Design review of an antibody Fv against a Burkholderiales thioredoxin family protein

Target sequence: MDIKVLGTGCANCKATIALIDQVAQAKGVTVTLEKIEELRDIMRYGIMSTPGVVINGKVVHAGGVPSRDKIEQWFTANA

Starting Fv: VH: EVQLVESGGGLVKPGGSLKLSCAASGFDFSIYNMSWVRQTPEKRLEWVAMINSDGSITYYPDSVKGRFTISRDNAKNTLYLQMSSLRSEDTAMYYCARYLFLDDPAYWGQGTLVTVSS VL: DIQMTQSPASQSASLGESVTITCLASQTISDNLAWYQQKPGKSPQLLIYATDNLADGVPSRFSGSGSGTKFSFKISSLQAEDFVSYYCQQYFGNRLTFGGGTKLEIK

In silico complex, binder last:
């Protein structure tokens, strides 16, 4: 499962990555996580705030740390 | 220095149309998401449109969706807002804005006044 | 959409006093909250972003705090130029909303 996290490595971005890893491990799902940190690349996704999360080319989250429940839905919906 | 200069405001009757322009300079316009924000006579601030850097993605609040269209011409460093089916509640000062993103500071233009009245 | 309830709508105070303005969000917005100052006839100017980070050049008498749904903005030791309007803005997600504003007036 390929996940992109959009952001420059801020605290919320790091917390988002950590929570994605925790949920993936708990569900036994293999995740390939890519950090997108260049401003030009982030802006193309059209988000208004970071962190952004992209799954299968679609923005599924923008702004703040996503809830664990939201992340769990990503693995169910995109499995 | 970053400059955003709005133009095209004026007096228009209800049901009419108007197109606003925003000339951008002092930064690489083509890589920034841009927005229009309006301020009503009651001094309320309302976001009315957003467009991403290449123009492929737009967002609108329900209050203007279907009546307003944001667009951009990156070759001319210009942002646009086409307004149609104008109503009296659309009367406001319209600001062009480069929104705060990451550590890049937010910038707002000086605004252009739109008055919708009989 | 996320509703932002800003209070008070107006506040009187004297030079040298401190004031606090509050914004309540209808759902969590994490720390994605900005505060703007608007002088008469001018566009809004960013003072604070991410709840408590001062924008460049903003005096230290301005401060912000809060998280989740409740946020506060404080001006310590009010100066004459501070008696203008203030707005909060959430930027959680793709649909921005503003508080209703607070006009600060000198007694």
């Amino acid at each position: 499962m390929d996940i992109k996290v959009l952001g420059t490595g801020c605290a919320n971005c790091k917390a988002t990555i950590a929570l994605i890893d925790q949920v993936a491990q708990a569900k036994g799902v293999t995740v390939t996580l890519e950090k997108i940190e260049e401003l030009r690349d982030i802006m193309r996704y059209g988000i208004m705030s970071t962190p952004g999360v992209v799954i299968n080319g679609k923005v599924v989250h923008a702004g703040g740390v996503p809830s664990r429940d939201k992340i769990e839905q990503w693995f169910t919906a995109n499995a | 220095e970053v400059q955003l200069v709005e133009s095209g405001g004026g007096l228009v009757k209800p049901g009419g149309s108007l197109k606003l322009s925003c000339a951008a300079s002092g930064f690489d316009f083509s890589i920034y998401n841009m927005s229009w924000v309006r301020q009503t006579p009651e001094k309320r601030l309302e976001w009315v449109a957003m467009i991403n850097s290449d123009g492929s993605i737009t967002y609108y609040p329900d209050s203007v969706k279907g009546r307003f269209t944001i667009s951009r011409d990156n070759a001319k460093n210009t942002l646009y807002l086409q307004m149609s089916s104008l109503r009296s509640e659309d009367t406001a000062m319209y600001y062009c804005a480069r929104y705060l993103f990451l550590d890049d500071p937010a910038y707002w233009g000086q605004g252009t006044l739109v008055t919708v009245s009989s | 959409d996320i509703q932002m309830t800003q209070s008070p709508a107006s506040q009187s105070a004297s030079l040298g006093e401190s004031v606090t303005i509050t914004c309540l969000a209808s759902q969590t917005i994490s720390d994605n909250l900005a505060w703007y100052q608007q002088k008469p006839g001018k566009s809004p100017q960013l003072l604070i972003y991410a709840t408590d980070n001062l924008a460049d050049g903003v005096p230290s008498r301005f401060s912000g705090s809060g998280s989740g749904t409740k946020f506060s903005f404080k001006i310590s030791s009010l100066q004459a130029e501070d008696f203008v309007s203030y707005y909060c803005q959430q930027y959680f997600g793709n649909r921005l909303t503003f508080g209703g504003g607070t006009k600060l007036e000198i007694k």

The site on this thioredoxin family protein comprised helical residues N12, L39, R40 and I42 to Y45, loop residues T8, G46 to T50, G63 and G64, and strand residue A62. Binder residues are marked HC (heavy chain) or LC (light chain), and unmarked residues are the target's. Numbering is sequential along each chain and follows no antibody scheme. Nothing here was measured; every structure and outcome was predicted. The starting Fv, the first incumbent, could not be placed reliably on the target.

Step 1. With N to Q at HC position 52, the binder was predicted to grip the target worse. The substitution kept an amide in CDR-H2 but lengthened its reach by a carbon. Neither version had a dependable pose, so contacts could not explain the loss, and the starting Fv stayed.

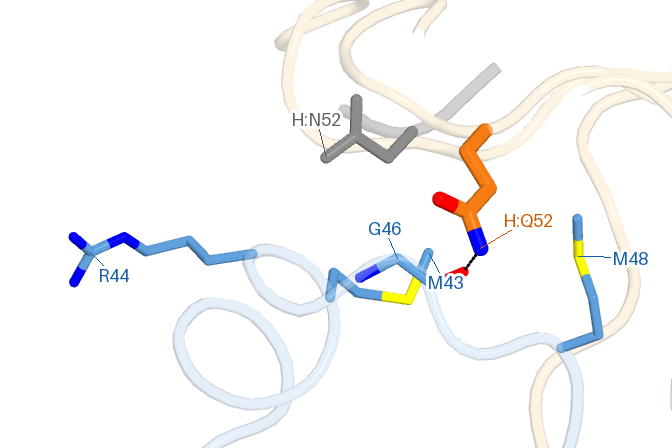
N to Q at HC position 52 is shown near M43, R44, G46 and M48, with the old side chain gray, the new one orange and target residues blue. Throughout, dashed lines are the polar contacts of just the one model drawn; some don't hold up in repeat predictions, and the text doesn't count them.

Step 2. Introduced together, Y to I at HC position 32 and F to T at LC position 92 were neutral for predicted binding. Aromatic rings in CDR-H1 and CDR-L3 gave way to smaller, branched side chains. The placement remained uncertain, and neither was kept.

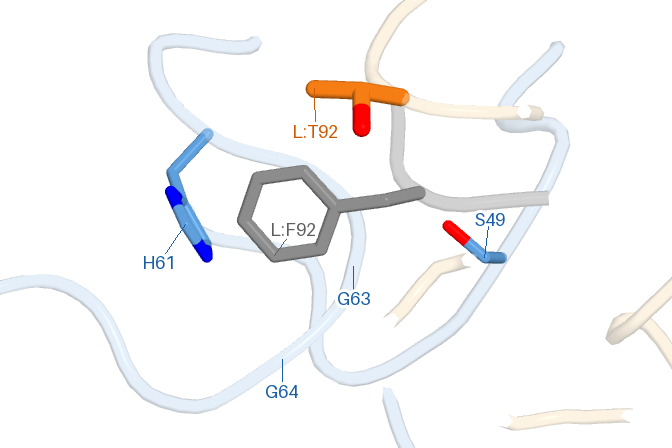
F to T at LC position 92 is shown with target S49, H61, G63 and G64.

Step 3. The takeaway for N to K at HC position 52 with L to Y at HC position 102 was that computed binding deteriorated. CDR-H2 gained a positive charge and CDR-H3 a bulky ring. No reliable pose showed why this hurt, and the pair was dropped.

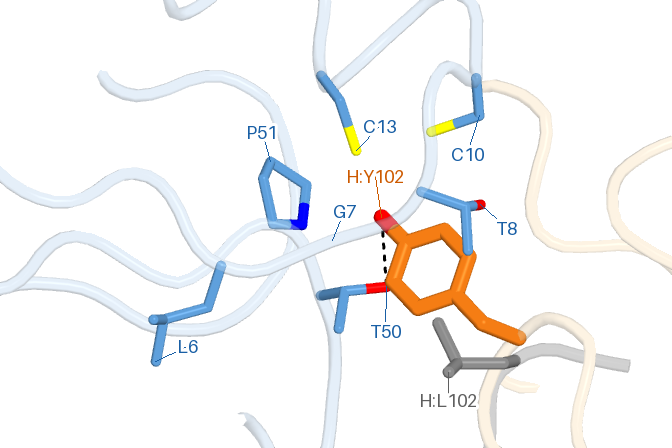
L to Y at HC position 102 is shown with target T8, C10, C13 and T50.

Step 4. With the incumbent as the baseline, S to Q at LC position 30 and Y to Q at LC position 91 lowered predicted affinity. Flexible amides replaced a small hydroxyl side chain in CDR-L1 and a ring in CDR-L3. Their contacts could not be assigned, and the incumbent stood.

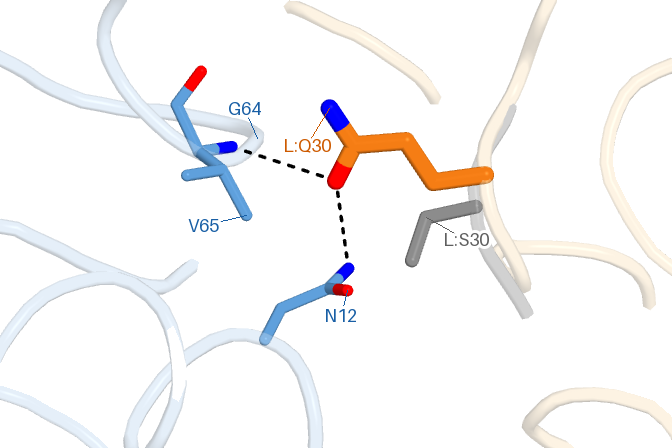
S to Q at LC position 30 is shown with target N12, G64 and V65, the old binder overlaid on the new pose.

Step 5. With N to S at HC position 52, D to P at HC position 104 and N to G at LC position 94, the modelled grip was weaker. Proline would restrict CDR-H3 and glycine loosen CDR-L3, but the pose was too uncertain to suggest a cause. Replacing HC N52 had again accompanied a loss, and the set was discarded.

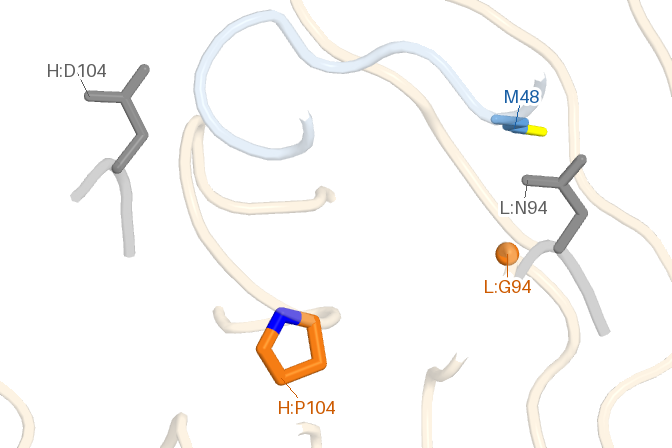
N to G at LC position 94 and D to P at HC position 104 are shown with target M48, the old binder overlaid on the new pose.

Step 6. Introduced alone, S to A at HC position 53 was a setback for predicted binding. It removed only a hydroxyl from CDR-H2, which suggested a use for that group, though no partner could be identified without a settled pose. Serine stayed.

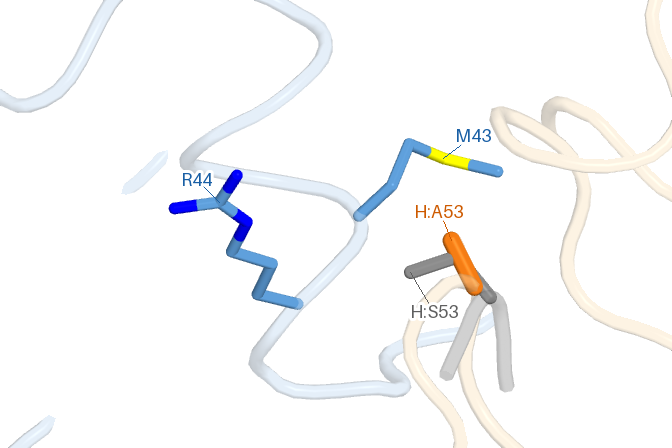
S to A at HC position 53 is shown with target M43 and R44.

Step 7. For Y to W at HC position 32, L to V at HC position 102 and G to V at LC position 93, the takeaway was that predicted binding held steady. Adding bulk to CDR-H1 and CDR-L3 while trimming CDR-H3 left the placement unresolved. Nothing was carried forward.

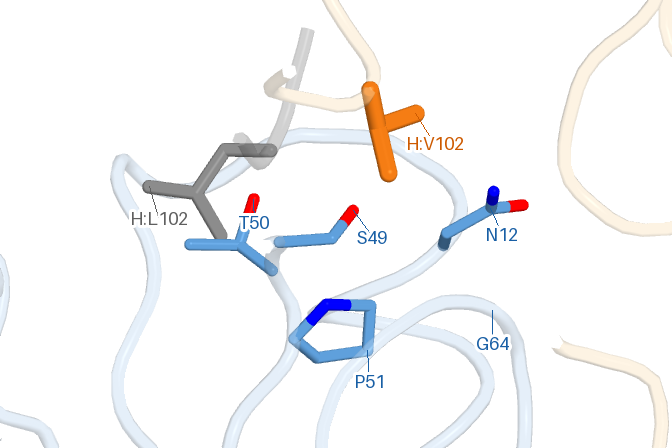
L to V at HC position 102 is shown with target N12, S49, T50 and P51, the old binder overlaid on the new pose.

Step 8. Against the incumbent, L to K at HC position 100 and Y to I at LC position 91 raised predicted affinity greatly. The Fv now took a credible pose, in which LC I91 in CDR-L3 grazed M48 and S49, while HC K100 in CDR-H3 made no consistent target contact. Isoleucine may have fitted against that loop more easily than tyrosine, or lysine may have acted indirectly through the shape of CDR-H3. Their effects were not separated, and both entered the new incumbent.

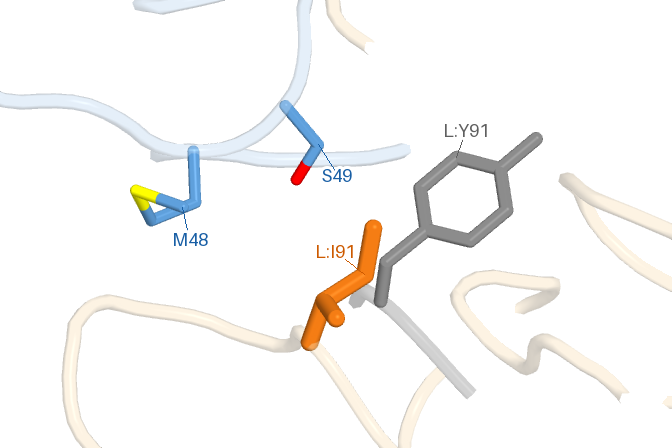
Y to I at LC position 91 is shown with target M48 and S49.

Step 9. With I to K at HC position 57, the binder was predicted to grip far worse. HC I57 in CDR-H2 had rested against Y45, whereas the lysine variant could not be placed reliably. A branched hydrocarbon suits an aromatic neighbor, and a positive charge near R44 may have compounded the loss of that packing. Isoleucine stayed.

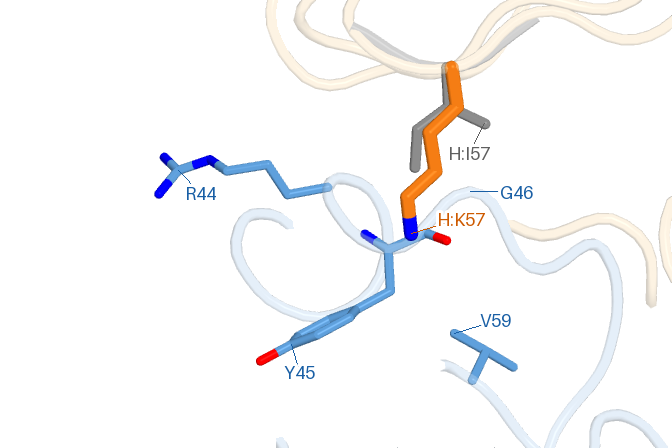
I to K at HC position 57 is shown with target R44, Y45 and G46, the variant overlaid on the earlier pose.

Step 10. Introduced together, D to P at HC position 28, F to L at LC position 92 and G to Y at LC position 93 were a large setback for computed binding. HC D28 had lightly touched R40, LC F92 had brushed A62 and G63, and LC G93 had brushed M48 and A62. Afterward the pose was uncertain. Tyrosine may have crowded a space suited to glycine, or the lost charge near R40 may have mattered. None was kept.

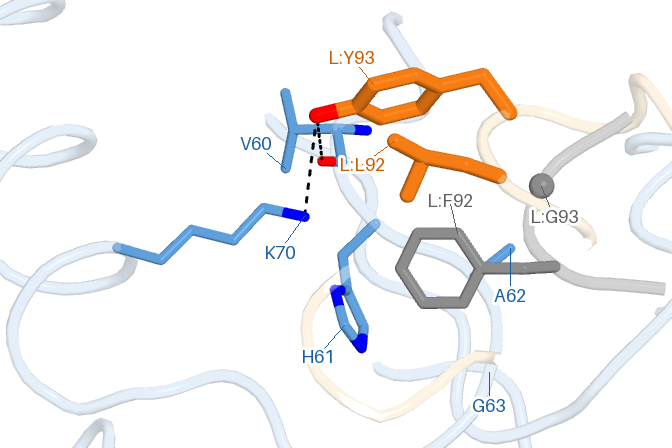
G to Y at LC position 93 and F to L at LC position 92 are shown with target H61, A62 and G63.

Step 11. The takeaway for N to D at LC position 32 was that modelled binding held steady. Both side chains hydrogen-bonded to S49 from CDR-L1, plausibly because they share a shape and an accepting oxygen. LC N94 gained a hydrogen bond to the M48 backbone without evident benefit, and the incumbent stood.

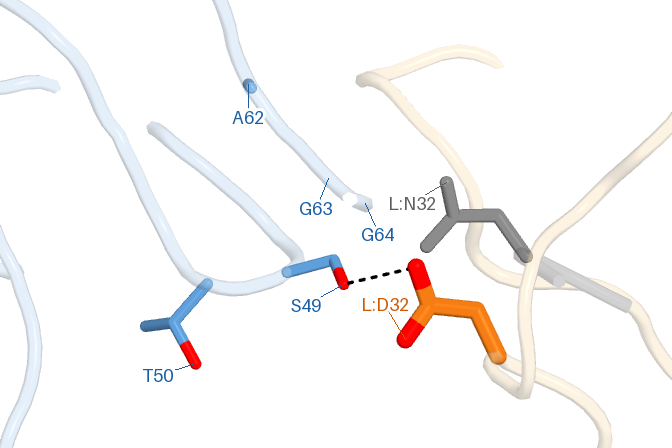
N to D at LC position 32 is shown with target S49, T50 and G63.

Step 12. Relative to the incumbent, Y to D at HC position 32, I to V at HC position 57 and S to G at LC position 30 lowered predicted affinity sharply. HC Y32 had lain against L39 and M43, HC I57 against Y45, and LC S30 had just reached G64. The variant had no trustworthy pose and was dropped. Putting a carboxylate against the hydrophobic helix face was a plausible cause, though the other substitutions could have contributed.

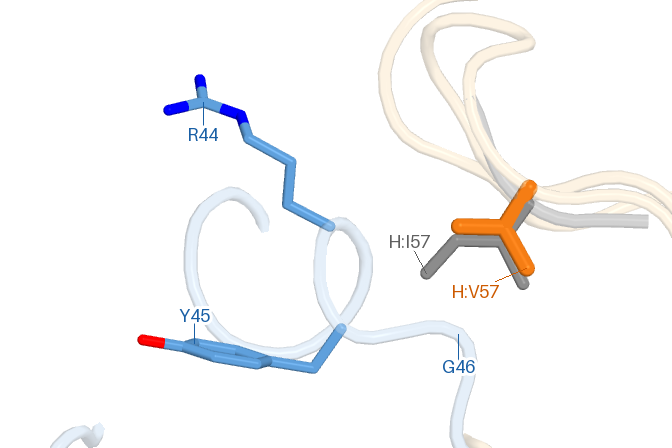
I to V at HC position 57 is shown with target R44, Y45 and G46, the variant overlaid on the earlier pose.

Step 13. With A to N at HC position 106, I to Y at LC position 91 and N to G at LC position 94, the predicted grip was far weaker. HC A106 had made no lasting target contact, while LC I91 had grazed M48 and S49, and LC N94 had skimmed G46, I47 and M48. The pose became uncertain again. This fitted the idea that tyrosine was too bulky at LC position 91 but did not isolate it, and the set was rejected.

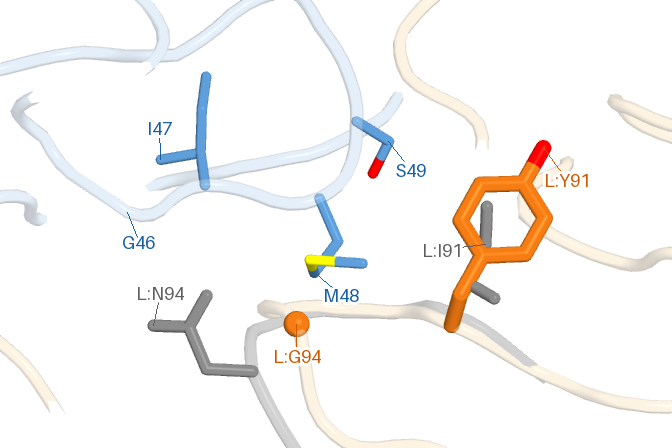
N to G at LC position 94 and I to Y at LC position 91 are shown with target G46 to S49, the variant overlaid on the earlier pose.

Step 14. Introduced alone, L to M at HC position 102 was an improvement for predicted binding. Leucine had packed against T8 and T50 from CDR-H3; methionine kept T50 and exchanged T8 for I42. Its longer, unbranched chain probably reached the more hydrophobic partner better. LC D31 also gained a hydrogen bond to N12, and the variant became the incumbent.

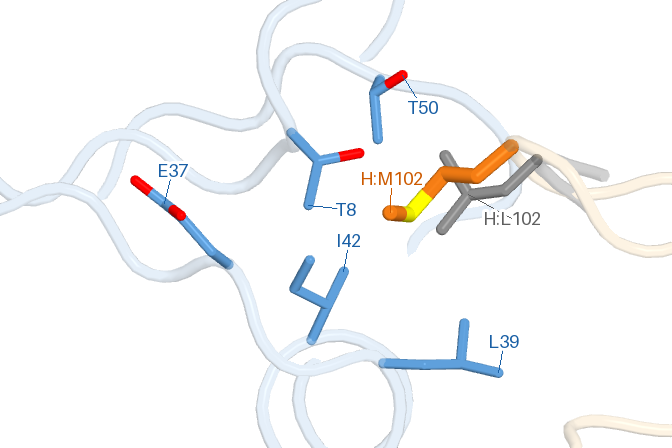
L to M at HC position 102 is shown with target T8, L39, I42 and T50.

Step 15. For Y to L at HC position 99, D to E at HC position 104 and F to G at LC position 92, the takeaway was that computed binding improved. HC E104 packed against L39, which the shorter aspartate had only grazed. HC L99 merely brushed M48 where tyrosine had packed, while LC I91 shifted its packing from S49 to M48. LC G92 gave up the phenylalanine's contact with G63, and the hydrogen bonds from HC N33 to the M43 backbone and between the LC G93 and A62 backbones were lost. Given those losses, the contacts explained the gain only partly. All three substitutions were carried forward, with no individual credit.

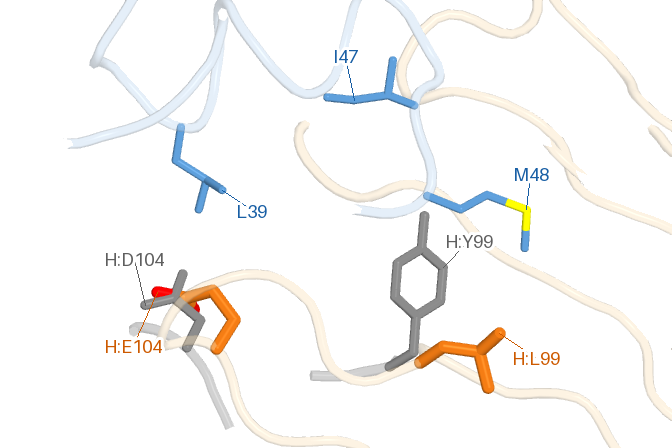
Y to L at HC position 99 and D to E at HC position 104 are shown with target L39, I47 and M48.

Step 16. Compared with the incumbent, D to L at HC position 28 kept predicted affinity at baseline. Either CDR-H1 side chain made only glancing contact with R40, suggesting that the charge mattered little at this stage. The backbone hydrogen bond between LC G93 and A62 returned, but the substitution was not adopted.

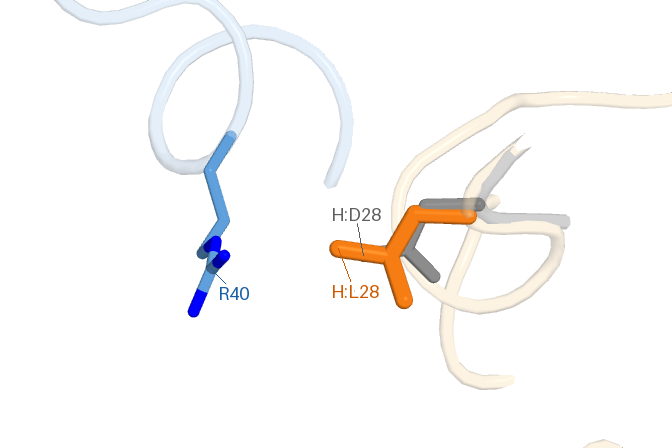
D to L at HC position 28 is shown with target R40.

Step 17. With L to S at LC position 96, the binder was predicted to grip the target better. Leucine in CDR-L3 had packed against M48, which serine hardly reached. However, framework residue HC W47 now packed against M48, and LC G93 formed a backbone-to-backbone hydrogen bond with that methionine. The smaller side chain probably let M48 seat more fully between the chains. This variant became the incumbent.

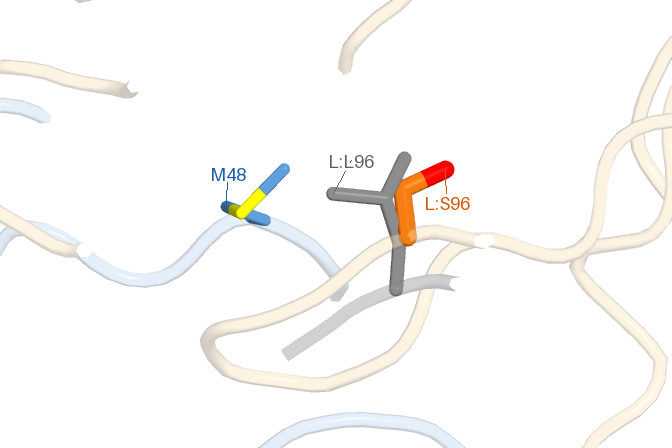
L to S at LC position 96 is shown with target M48.

Step 18. Introduced together, S to G at LC position 30 and G to V at LC position 92 were a setback for predicted binding. LC G30 lost the serine's light contact with G63 and G64, and LC V92 brushed S49, A62 and G63 where glycine had brushed M48 and S49. LC N32 traded its hydrogen bond to S49 for packing against G63, LC I91 gained packing against S49, and the LC G93 backbone bond moved from M48 to A62. The lost hydrogen bonds to M48 and S49 may have outweighed the gains. Neither substitution was kept.

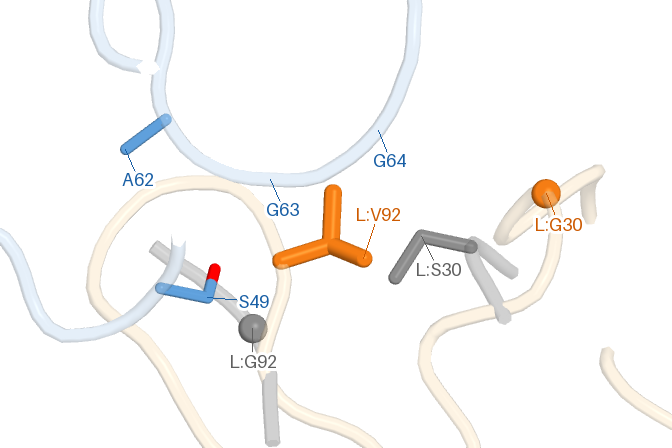
G to V at LC position 92 and S to G at LC position 30 are shown with target S49, A62, G63 and G64.

The best design overall came from step 17: VH: EVQLVESGGGLVKPGGSLKLSCAASGFDFSIYNMSWVRQTPEKRLEWVAMINSDGSITYYPDSVKGRFTISRDNAKNTLYLQMSSLRSEDTAMYYCARLKFMDEPAYWGQGTLVTVSS VL: DIQMTQSPASQSASLGESVTITCLASQTISDNLAWYQQKPGKSPQLLIYATDNLADGVPSRFSGSGSGTKFSFKISSLQAEDFVSYYCQQIGGNRSTFGGGTKLEIK

It carried HC L99, K100, M102 and E104 and LC I91, G92 and S96 in place of the starting residues. Its interface was modelled with confidence, and it was predicted to bind far better than the starting Fv.

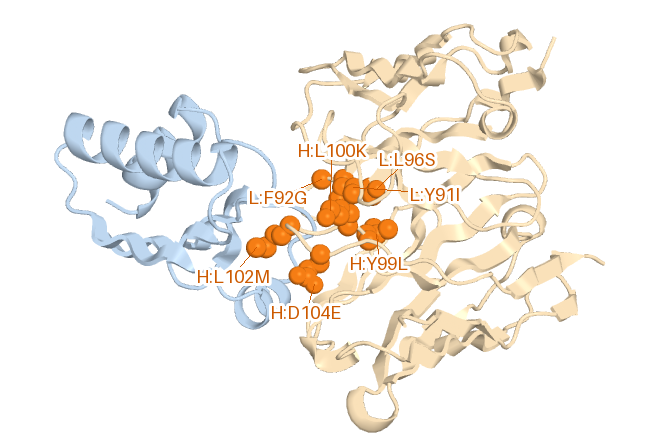
The whole final complex is shown with the target pale blue, the binder pale orange and side chains that differ from the start as orange spheres.

The predictions favored a hydrophobic enclosure for M48 with room left inside it. HC W47, HC M50, HC F101 and LC I91 supplied the packing, while a small serine did better than leucine at LC position 96. The aromatic HC F101 also spanned L39, I42, M43, I47, S49 and T50, although no substitution tested it. Around the helix, the favored design had a flexible hydrophobe, HC M102, against I42, an aromatic HC Y32 against L39 and M43, the long HC E104 against L39, and branched hydrophobes HC I31 and HC I57 against R40 and Y45, respectively.

Polar contacts surrounded that packing. The short amides HC N33 and HC N52 bonded to the backbones of I47 and R44, respectively, the LC G93 backbone to that of M48, and LC D31 to N12. LC N32 bonded to S49, a role aspartate filled about equally well. Acidic HC D54 and HC D28 formed salt bridges with R44 and R40, respectively, though leucine had been tolerated at HC position 28 in an earlier incumbent.

The predictions argued most directly against lysine at HC position 57, glutamine at HC position 52 and alanine at HC position 53. With less certainty, because the substitutions came in groups, they disfavored aspartate at HC position 32, tyrosine at LC positions 91 and 93, valine at LC position 92, and glycine at LC positions 30 and 94.